# Nanobody variants against the helical face of eIF2α

A tyrosine at the end of a helix marked one edge of a lysine-rich site on the target, translation initiation factor 2 subunit alpha (eIF2α) of Pyrococcus abyssi. All structures and binding changes were computed from predicted interfaces, not measured.

Target: AREYPEEGEFVVATVKRIHNYGAFLELDEYPGKEAFMHISEVASTWVRNIRDYLKEGQKVVAKVIRVDPRKGHIDLSLRRVTQQQRKAKLQEFKRAQKAENLLKLAAEKLGKDFETAWREVWVPLEEEWGEVYAAFEDAAKDGIDVLKGHVPDEWLPVLKEIIDNYVEVPTVTIDAEFEITVPKPNGVEIIKEALIRARDRANKEKDVEVKFTYLGAPRYRIDITAPDYYKAEEVLESIAEEILRVIKEAGGEATLLRKEK

Starting nanobody: QVQLQESGGGLVQAGGSLRLSCAASGDMFRNFAMGWYRQAPGKEREFVAAITSGGSTFYADSVKGRFTISRDNAKNTVYLQMNSLKPEDTAVYYCAADFSGDWDELVPDEYKYWGQGTQVTVSS

The predicted pose of the binder on its target:
Amino acid sequence: AREYPEEGEFVVATVKRIHNYGAFLELDEYPGKEAFMHISEVASTWVRNIRDYLKEGQKVVAKVIRVDPRKGHIDLSLRRVTQQQRKAKLQEFKRAQKAENLLKLAAEKLGKDFETAWREVWVPLEEEWGEVYAAFEDAAKDGIDVLKGHVPDEWLPVLKEIIDNYVEVPTVTIDAEFEITVPKPNGVEIIKEALIRARDRANKEKDVEVKFTYLGAPRYRIDITAPDYYKAEEVLESIAEEILRVIKEAGGEATLLRKEK
Amino acid sequence: QVQLQESGGGLVQAGGSLRLSCAASGDMFRNFAMGWYRQAPGKEREFVAAITSGGSTFYADSVKGRFTISRDNAKNTVYLQMNSLKPEDTAVYYCAADFSGDWDELVPDEYKYWGQGTQVTVSS
């Protein structure tokens, strides 16, 4: 809830007026604040015509290079924003807007105005998680109870419903290989059954997906998709232990080969 | 979970028209950017058209002037009116959705929610 941005901060701004010496922009995240971008800050190359680079109504990610609160002056730079910084800021801005709209929906369903939702939910979650959407992601991943003690209990059922419907947990995928042999006439069938059982058991876990691919005897690839690398490795270890046990009991051999380091 | 269901596909002669519809579940439709993509056999899925939550529209060059995307927020539905159809338009058409918020002059780079698709076949 700062009145002015800090120097060095990346902001979302909307071009309002363009002159040959620079442009005036409104700060989307700081209502009522106007900033200036000198033509020298528009691009890293020399700029002959500023209108080749900026259009009125255009939204940009800019870096705050000067703030004078006494005079109300804020200077912005576009050229000092890398592509990585632009992408990160846009993602942050969209995540904040999504969290706000989900909270508005939750408030509507609970019969509360948004001021109450802001005070009782937004502020405590922002304080604890630093970003409200991150709190929603933790609740999607680990269950609504992670929010207990941070927001009034009456919000929990409606937030659970909305989070379950609209907030996805990001996933990662790891892969590895098995070498598996069973020296019996029905060895291939034994291997297939073991892999299918392990896959189907693991696929019952929330947000976990396991896939086996036959690469040609004796090689089999496993791909594991999970919410994070710790969970993916845990699932891999569990599957490997099961497969090694089952294959050894059938008179065969199995070895896990890690592909990526 | 947001669910998307396409309808309106079918077989049509070259030069003809079809109107695709995509119904979305949930309470956040007005806050989503909606898009249409298509995939012909053996080819990668390609962008066709998009409409932001604020109503701005975007089209692939191959369909400009022939296709029109629109939305009806009261019915949670996005439409694709396809005119002057060509055999090259033959594909499975997919509806896509993603949250866009108040910054709605841009379309998402990637969409989170997808329908199952509807087949459009344009004969010579």

Numbering ran sequentially along each chain, not by an antibody scheme. Initially, the binder's CDR1 lay against that tyrosine, target Tyr166, while CDR3 reached target Leu90 and Phe93. Each mutant was built on the best design so far, called the reference.

## CDR1 and CDR3 along the long helix

Applied to the starting reference, p.Asn31His + p.Gly101Ser was predicted to disfavor binding. Binder Asn31 and Gly101 had both grazed target Asn101, and Gly101 also Gln97. The mutant could not be placed reliably, so contacts offered no explanation.

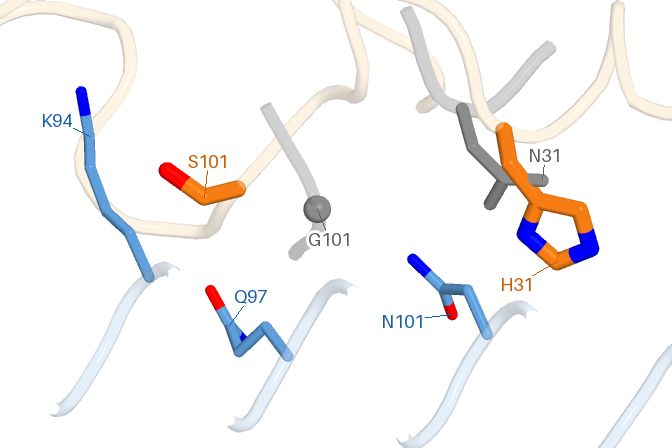
The p.Asn31His + p.Gly101Ser mutations, with old side chains gray, new ones orange, and target Lys94, Gln97 and Asn101 blue. Here and below, any dashes link polar atoms that lie close in one sampled model; the text goes by what most predictions agree on, which may be fewer bonds.

Carrying p.Met28Ala + p.Gly101Ser, the binder was expected to bind much like the reference, which was kept. Binder Met28 had rested against target Asn101, Leu102, Leu105 and Tyr166; alanine reached only Tyr166. In a shifted pose, binder Ser101 met target Lys94 and CDR1 formed new hydrogen bonds, possibly compensating.

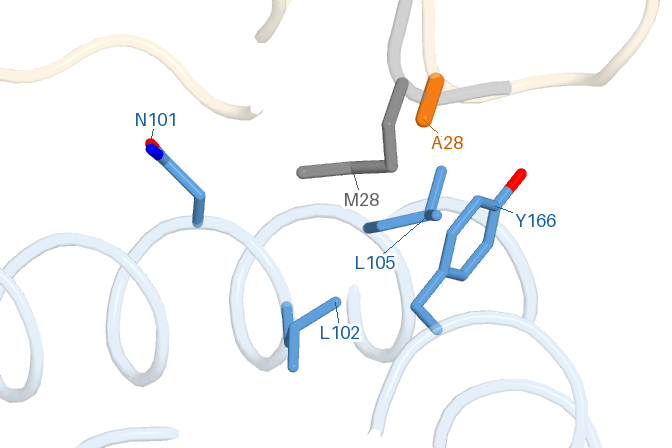
The p.Met28Ala mutation with target Asn101, Leu102, Leu105 and Tyr166.

The p.Asn31Tyr + p.Leu106Asp change helped predicted binding and gave a new reference. As the pose shifted, binder Tyr31 lay against target Asn101 and Lys104, and Asp106 formed a salt bridge with target Arg86, where leucine had lacked a stable partner. Either the larger ring or the complementary charge could have contributed.

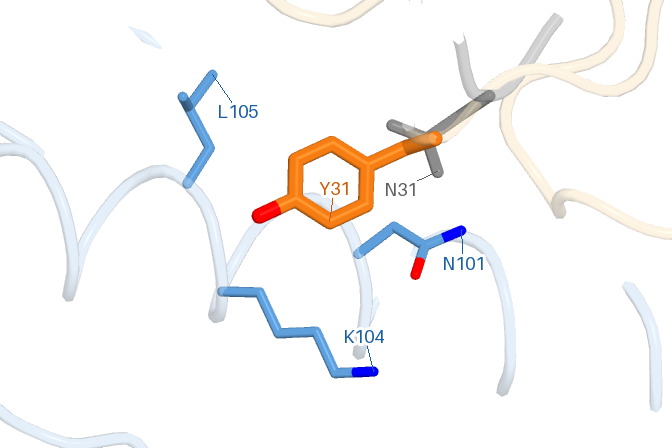
The p.Asn31Tyr mutation with target Asn101, Lys104 and Leu105.

Applied to this reference, p.Met28Arg + p.Asp106Leu strongly disfavored modelled binding and was dropped. No dependable pose emerged. The pair removed an acidic partner of target Arg86 and put a charge where methionine had touched target Leu102 and Leu105, both plausible costs.

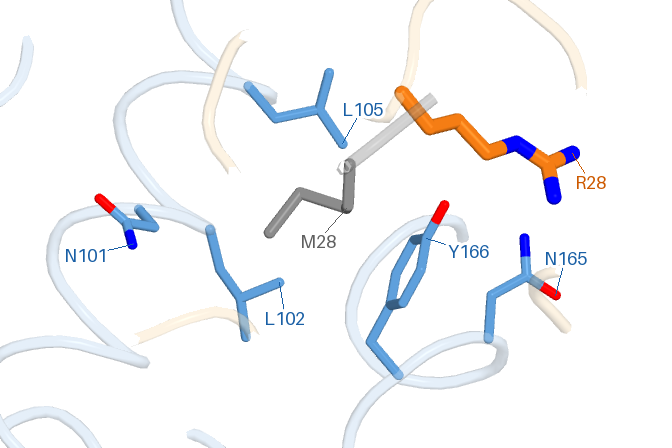
The p.Met28Arg mutation with target Asn101, Leu102, Leu105, Asn165 and Tyr166.

## CDR3 beside target Arg86 and Leu102

Carrying p.Asp104Lys, the binder was probably weaker in the prediction, and the reference stood. Binder Asp104 had paired with target Arg86, whereas lysine found no lasting contact and the pose moved. A positive charge may have suited this basic surface poorly.

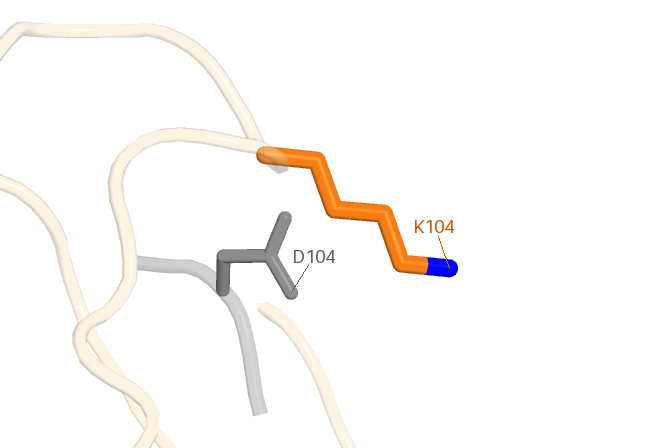
The p.Asp104Lys mutation, with the old binder laid onto the new pose and no target residue near enough to draw.

The p.Phe99Leu change helped computed binding and was carried forward. Binder Leu99 still touched target Lys98 and Leu102 and kept its backbone hydrogen bond to Asn101, but no longer reached Tyr166. The smaller side chain may have fitted more easily, though contacts alone did not explain the gain.

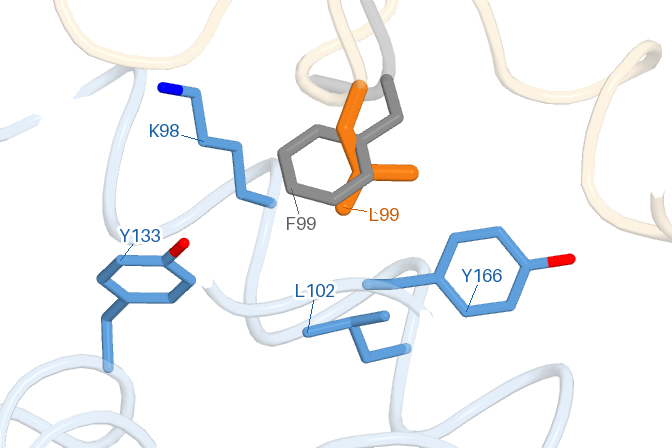
The p.Phe99Leu mutation with target Lys98, Leu102, Tyr133 and Tyr166.

## Around target Tyr166 and Lys109

Applied to the reference, p.Asp27Trp + p.Tyr31Thr was predicted to disfavor binding greatly and was discarded. Binder Trp27 lay against target Leu105, Glu108 and Lys109, but lacked aspartate's salt bridge to Lys109 and hydrogen bonds to Tyr166. Binder Thr31 only brushed target Asn101, and binder Arg30 lost its salt bridge to Glu108. The two mutations' effects could not be separated.

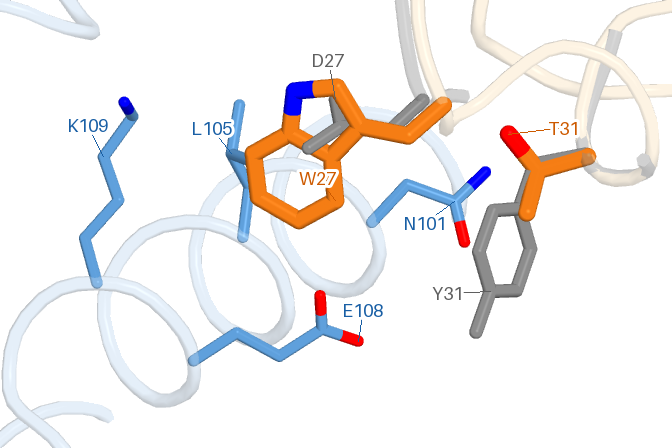
The p.Asp27Trp + p.Tyr31Thr mutations with target Asn101, Leu105, Glu108 and Lys109, the old binder laid onto the new pose.

With p.Lys112Met + p.Tyr113Phe, expected binding was about the same, so the reference stayed. Binder Met112 touched target Lys98, where lysine had made no consistent contact. Binder Phe113 exchanged a hydrogen bond to the backbone of target Tyr166 for packing against that residue, perhaps an even trade.

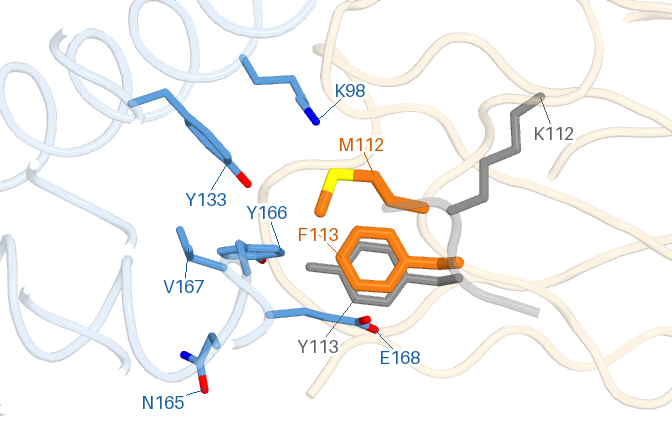
The p.Lys112Met + p.Tyr113Phe mutations with target Lys98, Tyr133, Asn165, Tyr166, Val167 and Glu168.

The p.Met28Tyr + p.Lys112Ser change hurt predicted binding and was not kept. Binder Tyr28 hydrogen-bonded to target Lys109 but left Asn101 and Leu102, while binder Asp27 lost its salt bridge. Position 112 remained unengaged, which suggested, without proving, that the bulky ring had disturbed CDR1.

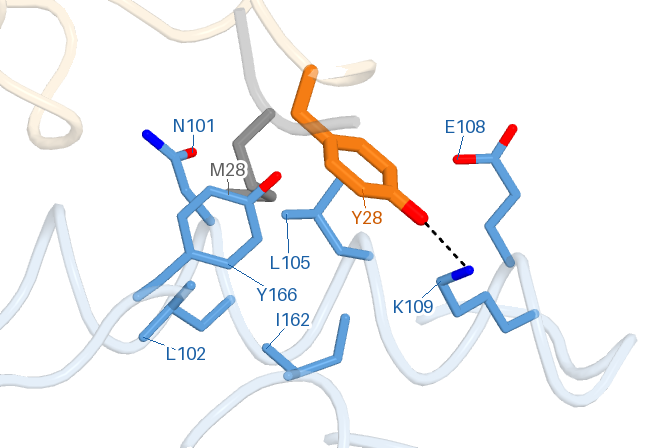
The p.Met28Tyr mutation with target Asn101, Leu102, Leu105, Glu108, Lys109, Ile162 and Tyr166.

## The middle and base of CDR3

Applied to the reference, p.Asp104Phe + p.Lys112Asp favored modelled binding, and both mutations were retained. Binder Phe104 gave up the salt bridge to target Arg86 and settled among Val12, Lys59, Leu90, Phe93 and Lys94. Binder Asp112 gained a salt bridge to target Lys98. Nonpolar burial and charge pairing were both plausible causes.

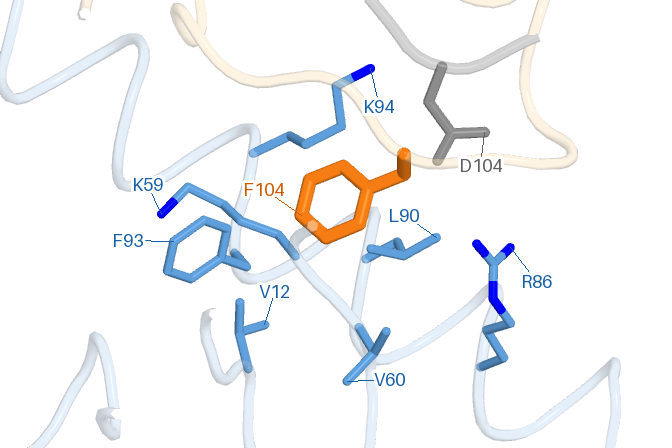
The p.Asp104Phe mutation with target Val12, Lys59, Val60, Arg86, Leu90, Phe93 and Lys94.

Carrying p.Tyr113Phe alone, the binder was predicted to be comparable to the reference, and tyrosine stayed. Packing on target Tyr166 again replaced the hydrogen bond to its backbone, suggesting that the binder's hydroxyl was dispensable.

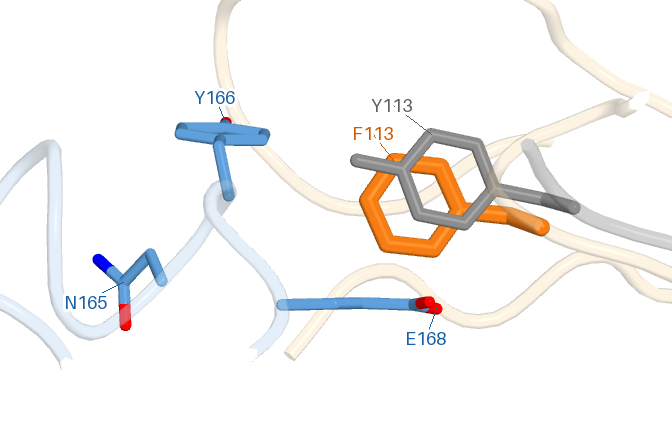
The p.Tyr113Phe mutation with target Asn165, Tyr166 and Glu168.

## CDR3 beside target Lys59 and Lys94

The p.Asp102His change was neutral for computed binding and was not adopted. Binder His102 lost aspartate's salt bridge to target Lys59 but still touched it, adding packing on Phe93 and Gln97 and a hydrogen bond to Gln97. Gains and losses apparently balanced.

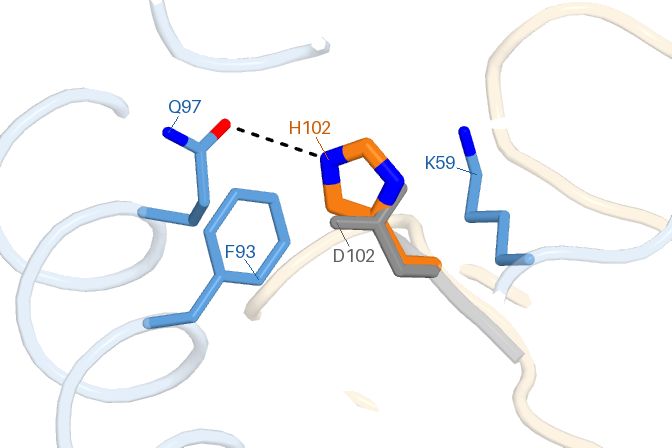
The p.Asp102His mutation with target Lys59, Phe93 and Gln97.

Applied to the reference, p.Asp98Tyr disfavored predicted binding and was set aside. Binder Asp98 had formed a salt bridge with target Lys94, which tyrosine scarcely reached. New contacts elsewhere seemingly could not replace that charge pair.

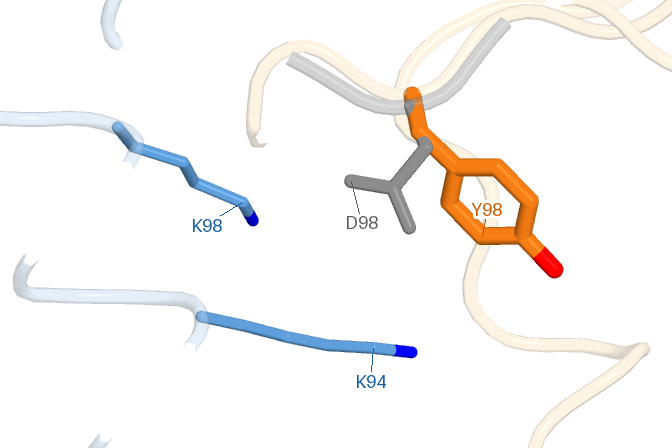
The p.Asp98Tyr mutation with target Lys94 and Lys98.

Carrying p.Asp102Tyr, the binder was expected to be slightly stronger and became the reference. Like histidine, binder Tyr102 traded the salt bridge for packing on target Lys59, Phe93 and Gln97. Its larger ring may have covered this patch a little better, and binder Asp106 also gained a hydrogen bond to target Gln83.

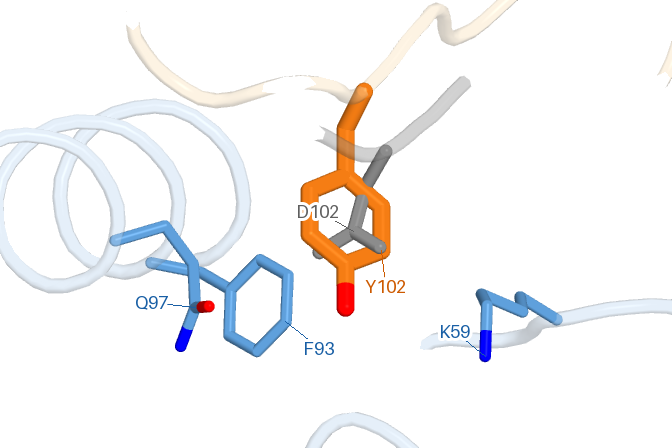
The p.Asp102Tyr mutation with target Lys59, Phe93 and Gln97.

## The whole interface

The best design carried p.Asn31Tyr + p.Phe99Leu + p.Asp102Tyr + p.Asp104Phe + p.Leu106Asp + p.Lys112Asp. Its interface was modelled with confidence, and its predicted binding was far better than the start's.

Final nanobody: QVQLQESGGGLVQAGGSLRLSCAASGDMFRYFAMGWYRQAPGKEREFVAAITSGGSTFYADSVKGRFTISRDNAKNTVYLQMNSLKPEDTAVYYCAADLSGYWFEDVPDEYDYWGQGTQVTVSS

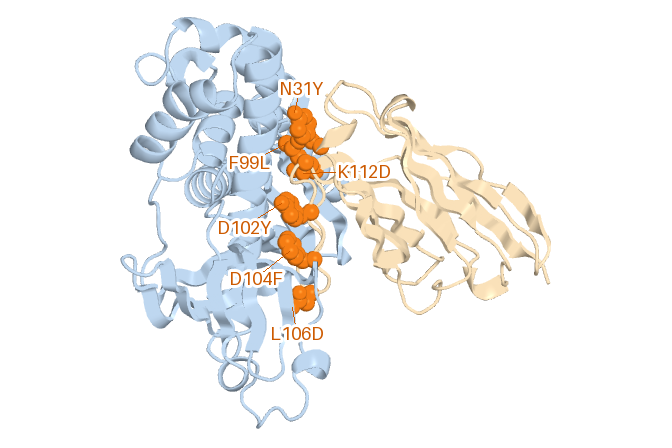
The final complex, with the target pale blue, the binder pale orange, and side chains differing from the start as orange spheres.

Overall, the predictions favored acidic side chains facing the target's positive charges: binder Asp27, Asp98, Asp106 and Asp112 paired with target Lys109, Lys94, Arg86 and Lys98, respectively. Of these, only position 98 was tested alone.

Between the charge pairs, the predictions favored well-fitted packing. Binder Tyr102 and Phe104 covered the patch around target Phe93, binder Tyr31 lay on target Asn101 and Lys104, and binder Met28 and Leu99 supplied nonaromatic, nonpolar contact with target Leu102. Support for positions 28 and 31 and for Phe104 came only from paired mutations. Binder position 113 accepted tyrosine or phenylalanine against target Tyr166.

The predictions argued against tyrosine at binder position 98, phenylalanine at 99 and probably lysine at 104. They also disfavored the double mutants containing tryptophan at 27, arginine or tyrosine at 28, or histidine or threonine at 31.